The binder covers a mixed surface on a DUF4258 domain-containing protein from Methanothrix. Strands supply aromatic and aliphatic side chains, a neighbouring helix presents histidine and charged residues, and loops add polar groups. The binder is a helical miniprotein of 68 residues.

Target sequence: MSESPCPFSLQESLFGFKRSPFMPEELIRAMRSLILQGRIAFTDHARIRMFERCIESNAVIDLILKGEIIERYTESTPCPSALILGPIENHACHVVAALCRDRVKIITVYWPDEEEWLDSRKRRCK

Starting binder sequence: PPTFAELMREAEIVRRIVETASPPVSSRAVRRFDDMMDDFLAAGAGSGEERARVVELMMEGEEVLDAQ

Structure prediction before any mutation:
């Protein structure tokens, strides 16, 4: 597992036995820091989904700044990522964002399927 | 929405198309697969580990499209 040169580098840990222990608070704080510096990118996939769903870039930015992580994908390479929940125009929205070396990368944005999510936070048992 | 197993089988097919077909064909295949992955995530499907793998595949697909 390679080290990241971003602010959350594993070299900042005094105990090397924990390789990527991103608590939700640490991950979202790092993402917000980069976003406030203007270090955000949207993938082509995300841009297409946002266009189809009438979602503006500023709405996604606000969602990350005010929302909450409801799932973490710390095993994802090349960058750890998270599912973030927040409102867009009074509807619950999901944003998948990755904390990459020098920026937050928006991977996709979607309206959670109401039949499959309880309050947009918890997957229903089937 | 597709199951995780269906996504993994489709990922293998798309990988082969990217290796062998021209960019218009390979790009369409990657975009179609992106839609399937998006549907999977929106439906809340899969375990946390499976969803993490899908997110990883989405990032890999973007790198393939960028290289073309």
């Amino acid at each position: 597992m390679s080290e990241s040169p971003c602010p959350f580098s594993l070299q900042e840990s005094l105990f090397g036995f924990k390789r990527s222990p991103f608590m939700p608070e640490e991950l979202i704080r790092a993402m917000r820091s980069l976003i406030l510096q203007g270090r955000i990118a949207f993938t082509d996939h995300a841009r297409i989904r946002m266009f189809e769903r009438c979602i503006e870039s500023n709405a996604v930015i606000d969602l990350i700044l005010k929302g909450e992580i409801i799932e973490r994908y710390t095993e994802s390479t090349p960058c750890p990522s998270a599912l973030i929940l927040g409102p867009i125009e009074n509807h619950a929205c999901h944003v998948v964002a990755a904390l990459c070396r020098d920026r937050v990368k928006i991977i996709t944005v979607y309206w959670p399927d109401e039949e499959e999510w309880l309050d947009s936070r918890k997957r229903r048992c089937k | 929405p597709p199951t995780f197993a269906e996504l993994m089988r489709e990922a293998e097919i798309v990988r082969r198309i990217v290796e062998t077909a021209s960019p218009p064909v390979s790009s369409r295949a990657v975009r179609r697969f992106d839609d399937m992955m998006d549907d999977f995530l929106a439906a809340g499907a899969g375990s946390g580990e499976e969803r993490a793998r899908v997110v990883e595949l989405m990032m890999e697909g973007e790198e393939v499209l960028d290289a073309q």

All structures and outcomes here are computed from models of the interface, not measured.

At the start, the binder's second helix faces target His45, Arg49 and Tyr110, the following loop meets target Arg123, and the third helix lies across target Tyr73, Val96 and Ile107. Each candidate mutates the parent sequence, meaning the best binder so far, and is compared with it.

Under Ala42Asn, in the second helix, predicted binding to the target is worse. Both residues rest on target Tyr110 and hydrogen-bond to Trp117, but the backbone-to-backbone bond with target Asp113 gives way to one from the asparagine side chain, and binder Leu41 leaves target Tyr110. The larger residue may keep the helix from sitting close.

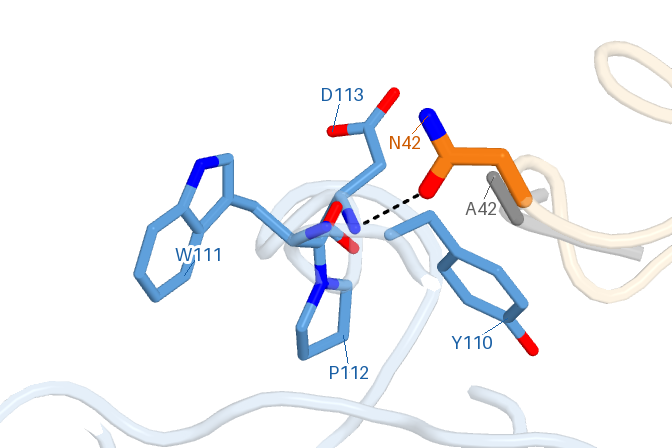
Ala42Asn near target Tyr110 and Asp113, with the old side chain gray, the new one orange and target residues blue. Throughout, dashed lines are the polar contacts of just the one model drawn; only those that persist from model to model count as bonds in the text.

Glu56Asp, in the third helix, is classed as affinity-reducing in the prediction. Glutamate hydrogen-bonds to both the side chain and backbone of target Thr77. Aspartate keeps the backbone bond and turns to target Ser76, while binder Met58 loses target His45. The shorter reach may suit this loop less well.

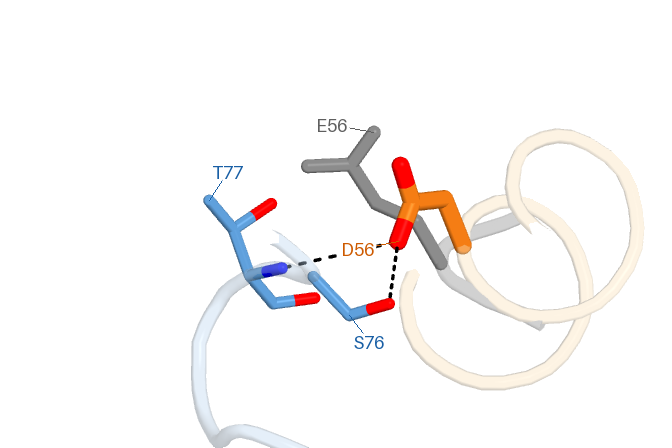
Glu56Asp beside target Ser76 and Thr77.

With Ala52Lys, also in the third helix, modelled binding holds steady. Lysine still lies on target Tyr73 and trades a backbone hydrogen bond to Ser76 for packing. Binder Glu56 loses its bond to the target Thr77 side chain and binder Met58 leaves target His45, so those losses alone may not explain the previous result. The mutation is not kept.

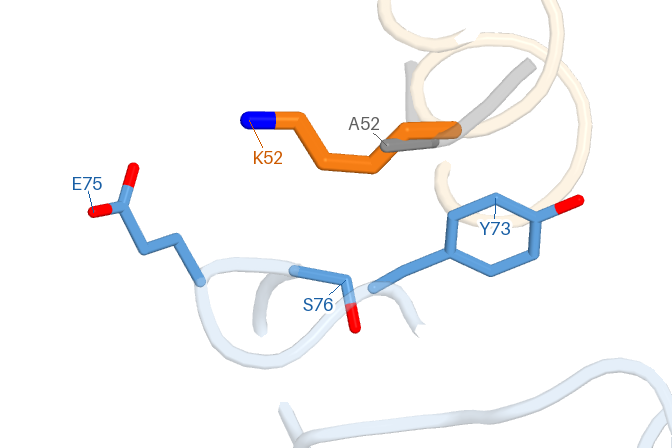
Ala52Lys with target Tyr73, Glu75 and Ser76.

In the Glu49Pro variant, predicted recognition of the target improves over the parent sequence. Neither residue makes a lasting target contact. Elsewhere, binder Arg31 and Asp39 gain salt bridges to target Asp44 and Arg49 respectively, though some packing and the bond to target Asp113 disappear. Proline often suits the first turn of a helix, and here it may settle the third helix. This candidate becomes the parent sequence.

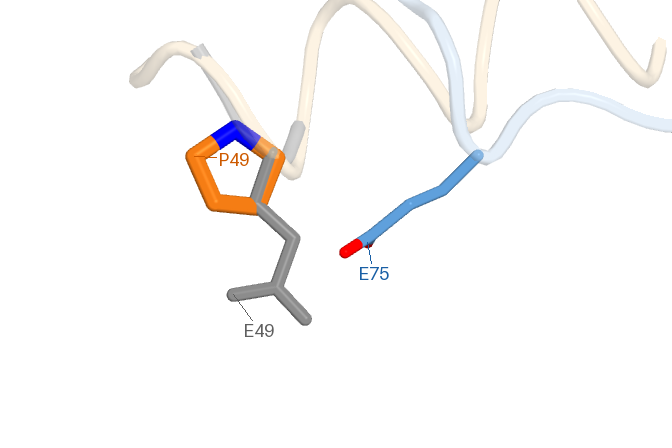
Glu49Pro, shown with target Glu75.

Under Met59Val, in the third helix, the interface is expected to become neither stronger nor weaker. Valine keeps methionine's contacts with target Pro78, Cys79 and Ile107 and adds Ala98, suggesting that a smaller hydrophobe serves this patch equally well. A new salt bridge elsewhere comes with lost hydrogen bonds. Methionine stays.

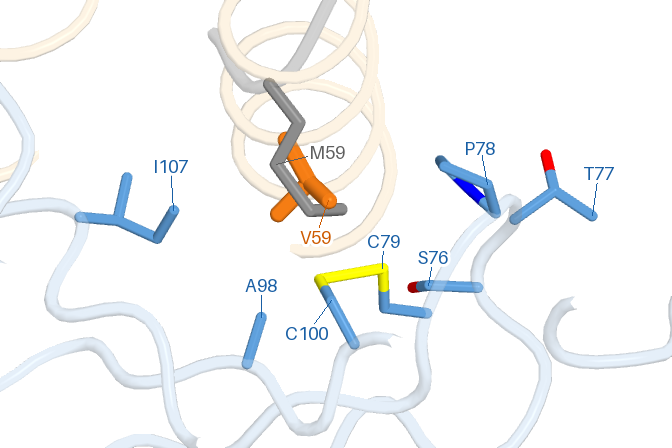
Met59Val among target Pro78, Cys79, Ala98 and Ile107.

Under Asp35Ser, Ala52Ser, Val55Thr and Glu56Pro together, predicted binding is far worse. Binder Ser35 gives up the salt bridge to target Arg49, and binder Ser52 shifts from target Tyr73 toward Glu75. Binder Thr55 exchanges nonpolar contact with target Tyr73 and Val96 for hydrogen bonds to Ser76 and Ser81. The proline loses the bonds to target Thr77 and, well inside a helix, may distort it. Any of these could contribute.

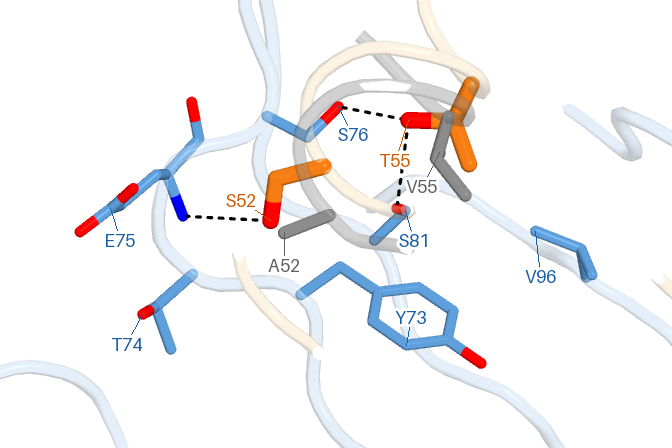
Val55Thr and Ala52Ser near target Tyr73, Ser76, Ser81 and Val96.

Asp38Glu, in the second helix, is predicted to be affinity-enhancing. Glutamate preserves the hydrogen bonds to target His45 and Thr108 and the salt bridge to Arg49, while also reaching target Arg53 and Tyr110. The extra methylene probably lets the carboxylate engage both arginines, outweighing polar contacts lost elsewhere. The mutation is carried forward.

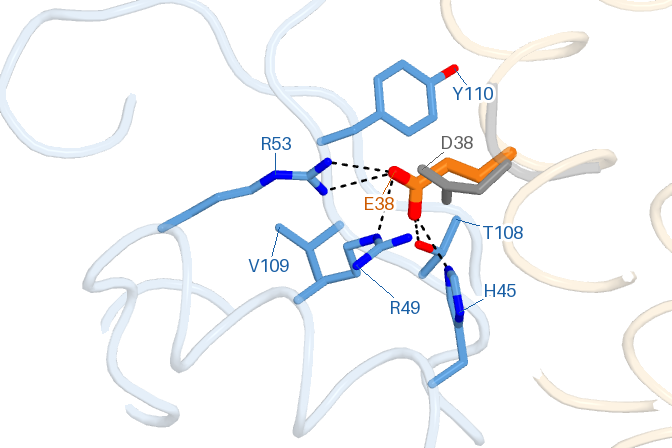
Asp38Glu with target His45, Arg49, Arg53, Thr108 and Tyr110.

With Asp35Ser, Glu38Ser, Ala45Ile and Glu56Asp, modelled binding deteriorates. Both serines hydrogen-bond to target Arg49, but the salt bridges from these positions are gone. Binder Ile45, in the loop, only grazes the target, and binder Asp56 loses the bonds to target Thr77. Removing acids opposite arginines is a plausible cost, though Glu56Asp was already unfavorable alone.

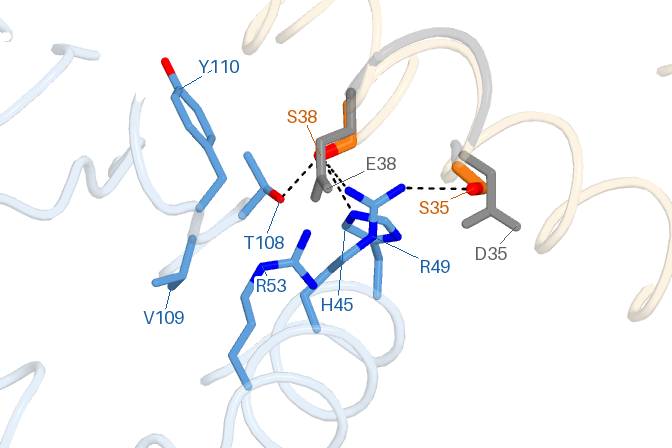
Glu38Ser and Asp35Ser facing target His45, Arg49, Arg53 and Thr108.

In the Val55Leu variant, computed recognition is poorer than in the parent sequence. Leucine touches the same target residues, Tyr73 and Val96, yet binder Glu38 loses its salt bridge to target Arg49 and its contact with Tyr110, and binder Arg31 parts from target Asp44. The added bulk may shift the helices, at a cost that new hydrogen bonds from binder Arg51 do not repay.

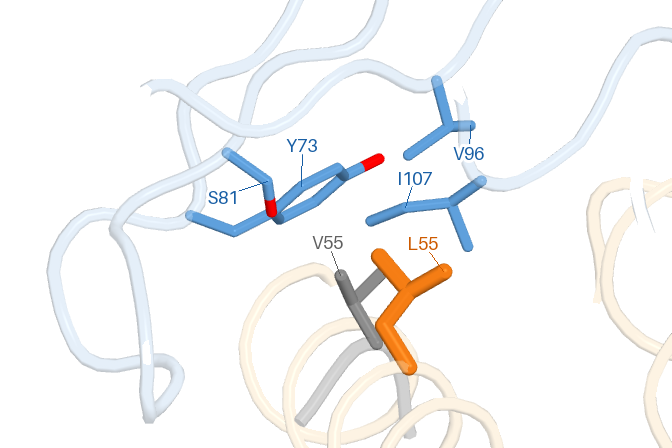
Val55Leu among target Tyr73, Ser81, Val96 and Ile107.

Under Arg15Met, Asp34Asn, Met37Leu and Glu56Gln, the interface is expected to become stronger. Binder positions 15 and 37, in the first and second helices, have no persistent target contact before or after. Binder Asn34 lies on target His45 as aspartate did, and binder Gln56 bonds to the side chain of target Thr77 but no longer its backbone. These contacts do not explain the gain, and internal packing or charge balance may matter. All four mutations join the parent sequence.

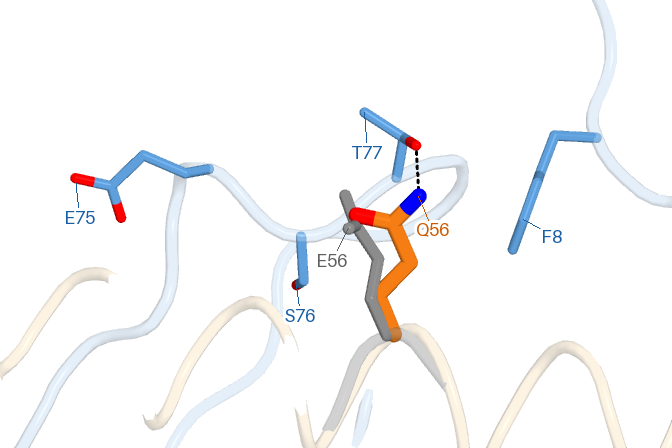
Glu56Gln near target Glu75, Ser76 and Thr77.

Under Glu62Tyr, late in the third helix, predicted binding is much worse. Glutamate hydrogen-bonds to the backbone of target Asp44 and His45, at the start of a helix, where exposed amide groups welcome a carboxylate. Tyrosine lies against target Thr43 and Lys105 without making those bonds, and binder Arg31 loses its salt bridge. Losing this helix cap is a likely cause.

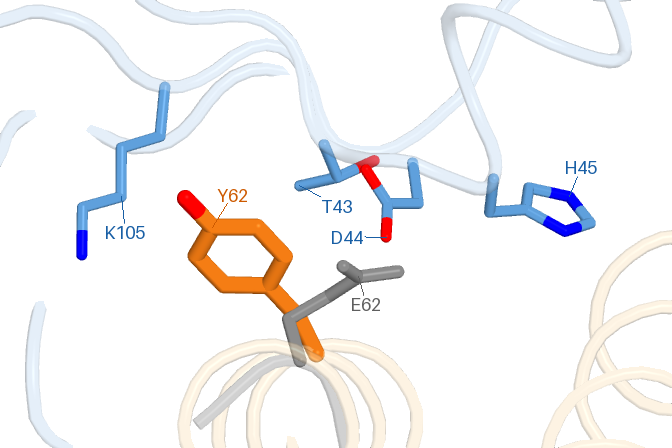
Glu62Tyr with target Thr43, Asp44, His45 and Lys105.

The reversion Gln56Glu is classed as affinity-neutral in the prediction. Glutamate regains target Ser76 and the Thr77 backbone, while binder Glu62 loses its bond to the target His45 backbone. Charge at binder position 56 seems to matter little, which suggests that the earlier four-mutation gain draws on its other changes. Glutamine stays.

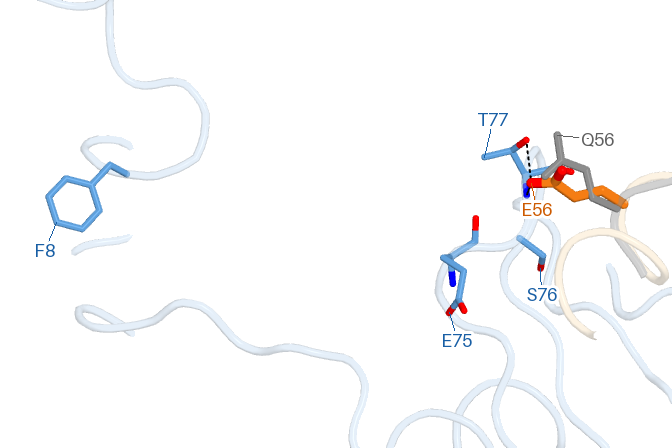
Gln56Glu near target Glu75, Ser76 and Thr77.

With Met59Ile, modelled binding is level with the parent sequence. Isoleucine retains target Ile107 and adds Cys79 and Ala98. As with valine, touching more of this nonpolar patch brings no clear benefit, and the mutation is not adopted.

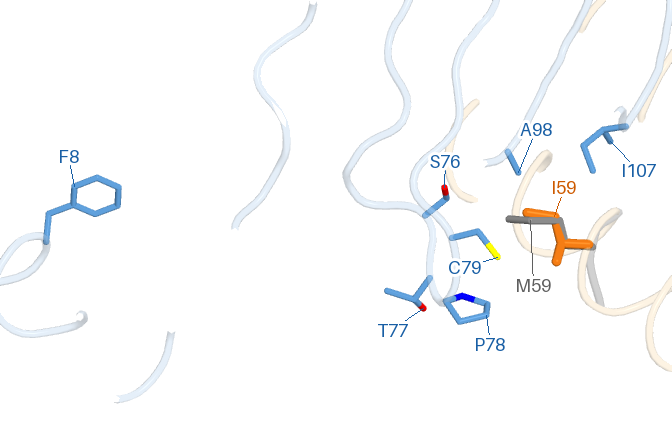
Met59Ile among target Cys79, Ala98 and Ile107.

In the Gly44Gln variant, predicted recognition is far poorer. This binder loop residue keeps its backbone hydrogen bond to target Arg123, so the contacts do not account for the drop. Glycine can adopt backbone angles that are costly for other residues, and the turn between the helices may need that freedom.

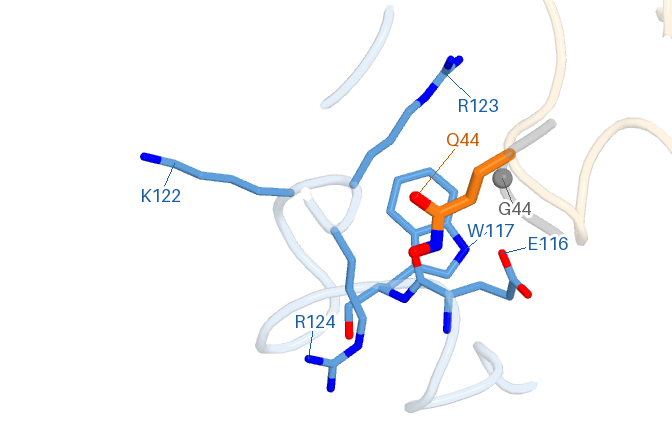
Gly44Gln near target Glu116, Trp117 and Arg123.

Under Asp35Asn, Asp39Asn, Ala43Ile and Gly44Asn, the interface is expected to become much weaker. Binder Asn35 replaces the salt bridge to target Arg49 with hydrogen bonds, and binder position 39 still has no stable partner. Binder Ile43 and Asn44 lose backbone bonds to target Lys126 and Arg123 respectively, and both now meet target Glu116. The result fits a need for the loop glycine, although the lost charge and other changes cannot be separated from it.

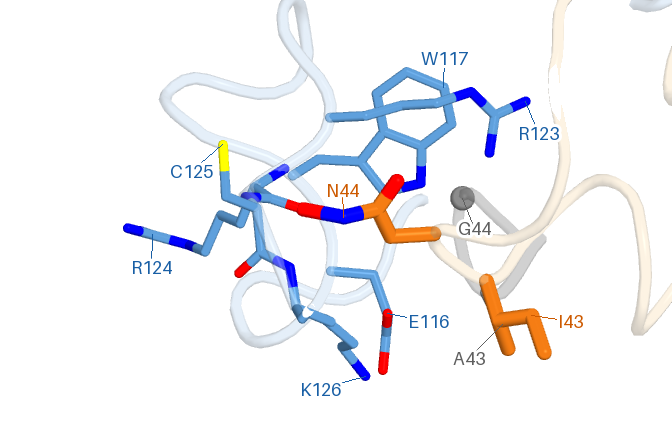
Gly44Asn and Ala43Ile with target Glu116, Arg123, Arg124 and Lys126.

Under Glu38Asp, Gln56Glu, Met59Asp and Glu62Gln, computed binding is far worse. Binder Asp38 no longer reaches target Arg53, and binder Gln62 bonds to the backbone of target Asp44 but not His45. Binder Asp59 gains a salt bridge to target Lys105, yet puts a charge against nonpolar target Ile107. Gln56Glu, which restores the bond to the target Thr77 backbone, was neutral alone, so the other three are likelier causes.

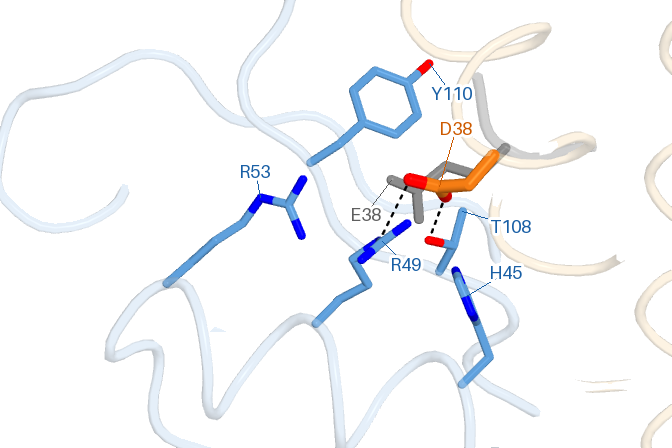
Glu38Asp facing target His45, Arg49, Arg53 and Thr108.

Ser47Thr, in the binder loop, is predicted to be affinity-neutral. Serine only brushes target Arg123 and threonine has no lasting contact, so there appears to be little at stake. The parent sequence is unchanged.

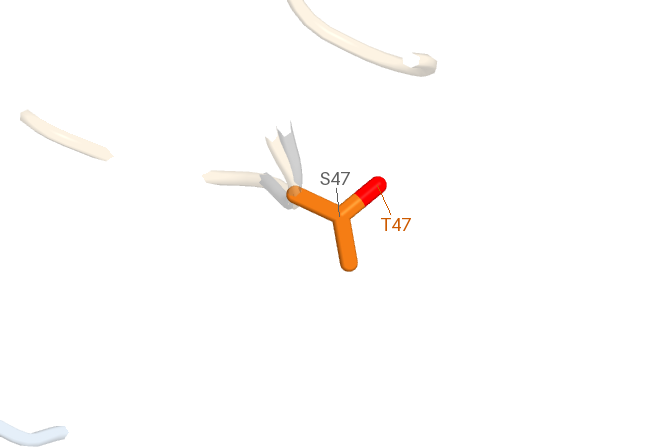
Ser47Thr, with no target residue close enough to be drawn.

With Ala43Ser, at the end of the second helix, modelled binding holds steady. Alanine's backbone bond to target Lys126 gives way to glancing contact with Glu116 and Trp117, suggesting that the bond is dispensable. Alanine is retained.

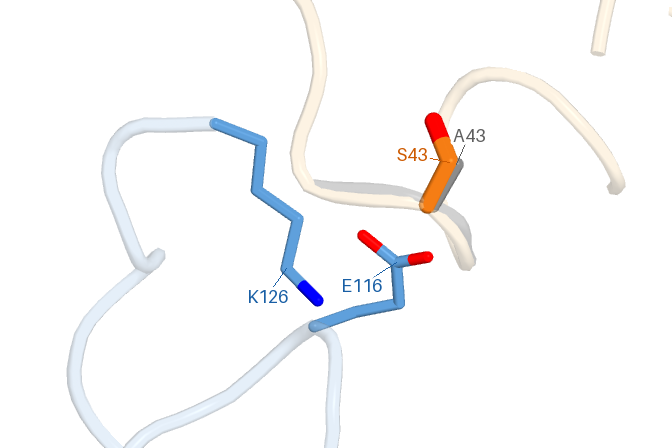
Ala43Ser near target Glu116 and Lys126.

In the Leu65Ile variant, predicted recognition about equals that of the parent sequence. Either side chain leans on target Asp44 from the end of the third helix, where the position of the branch seems unimportant. Leucine stays.

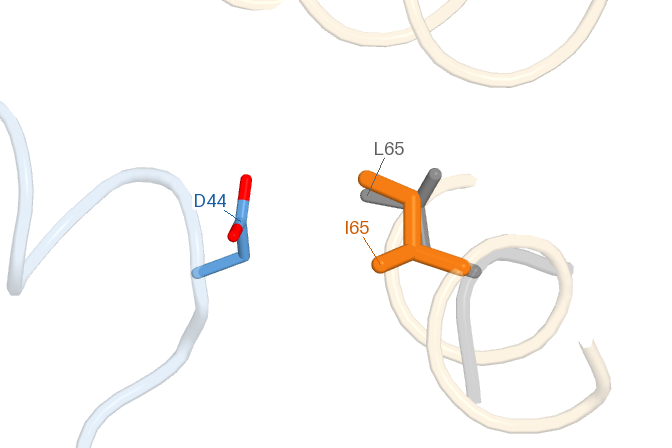
Leu65Ile beside target Asp44.

The best design overall carries Arg15Met, Asp34Asn, Met37Leu, Asp38Glu, Glu49Pro and Glu56Gln. It is predicted to bind far better than the starting design, and its interface is modelled with confidence.

Final binder sequence: PPTFAELMREAEIVMRIVETASPPVSSRAVRRFNDMLEDFLAAGAGSGPERARVVQLMMEGEEVLDAQ

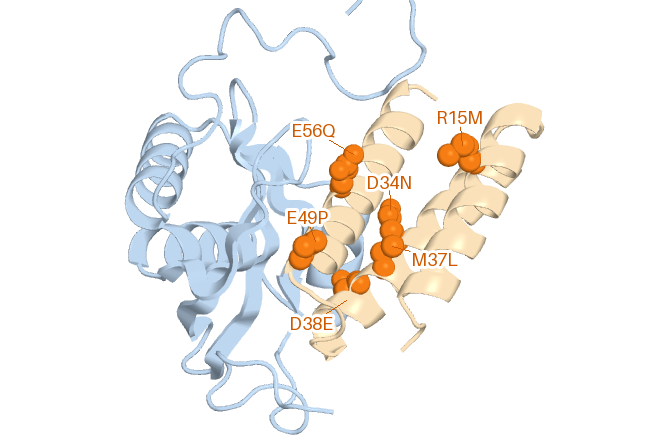
The final complex, with the target pale blue, the binder pale orange and side chains that differ from the start as orange spheres.

The predictions favor a binder that meets the target's helix with well-placed acids. Glutamate at binder position 38 reaches target Arg49 and Arg53 while bonding to His45 and Thr108, and glutamate at binder position 62 caps the backbone of target Asp44 and His45. Binder Asp35 also pairs with target Arg49, although it is only ever replaced alongside other mutations.

Along the binder's third helix, the models prefer compact valine at position 55 against target Tyr73 and Val96. They accept methionine, valine or isoleucine at binder position 59 over target Ile107, and glutamine or glutamate at binder position 56 beside target Thr77. They also favor binder Ala42, Gly44 and Pro49, probably for close approach and backbone shape, while binder positions 43, 47, 52 and 65 tolerate the single mutations tried. The changes to avoid in the binder, on these predictions, are replacing the loop glycine at 44, putting tyrosine at 62, shortening the side chain at 38 or 56, and adding bulk at 42 or 55.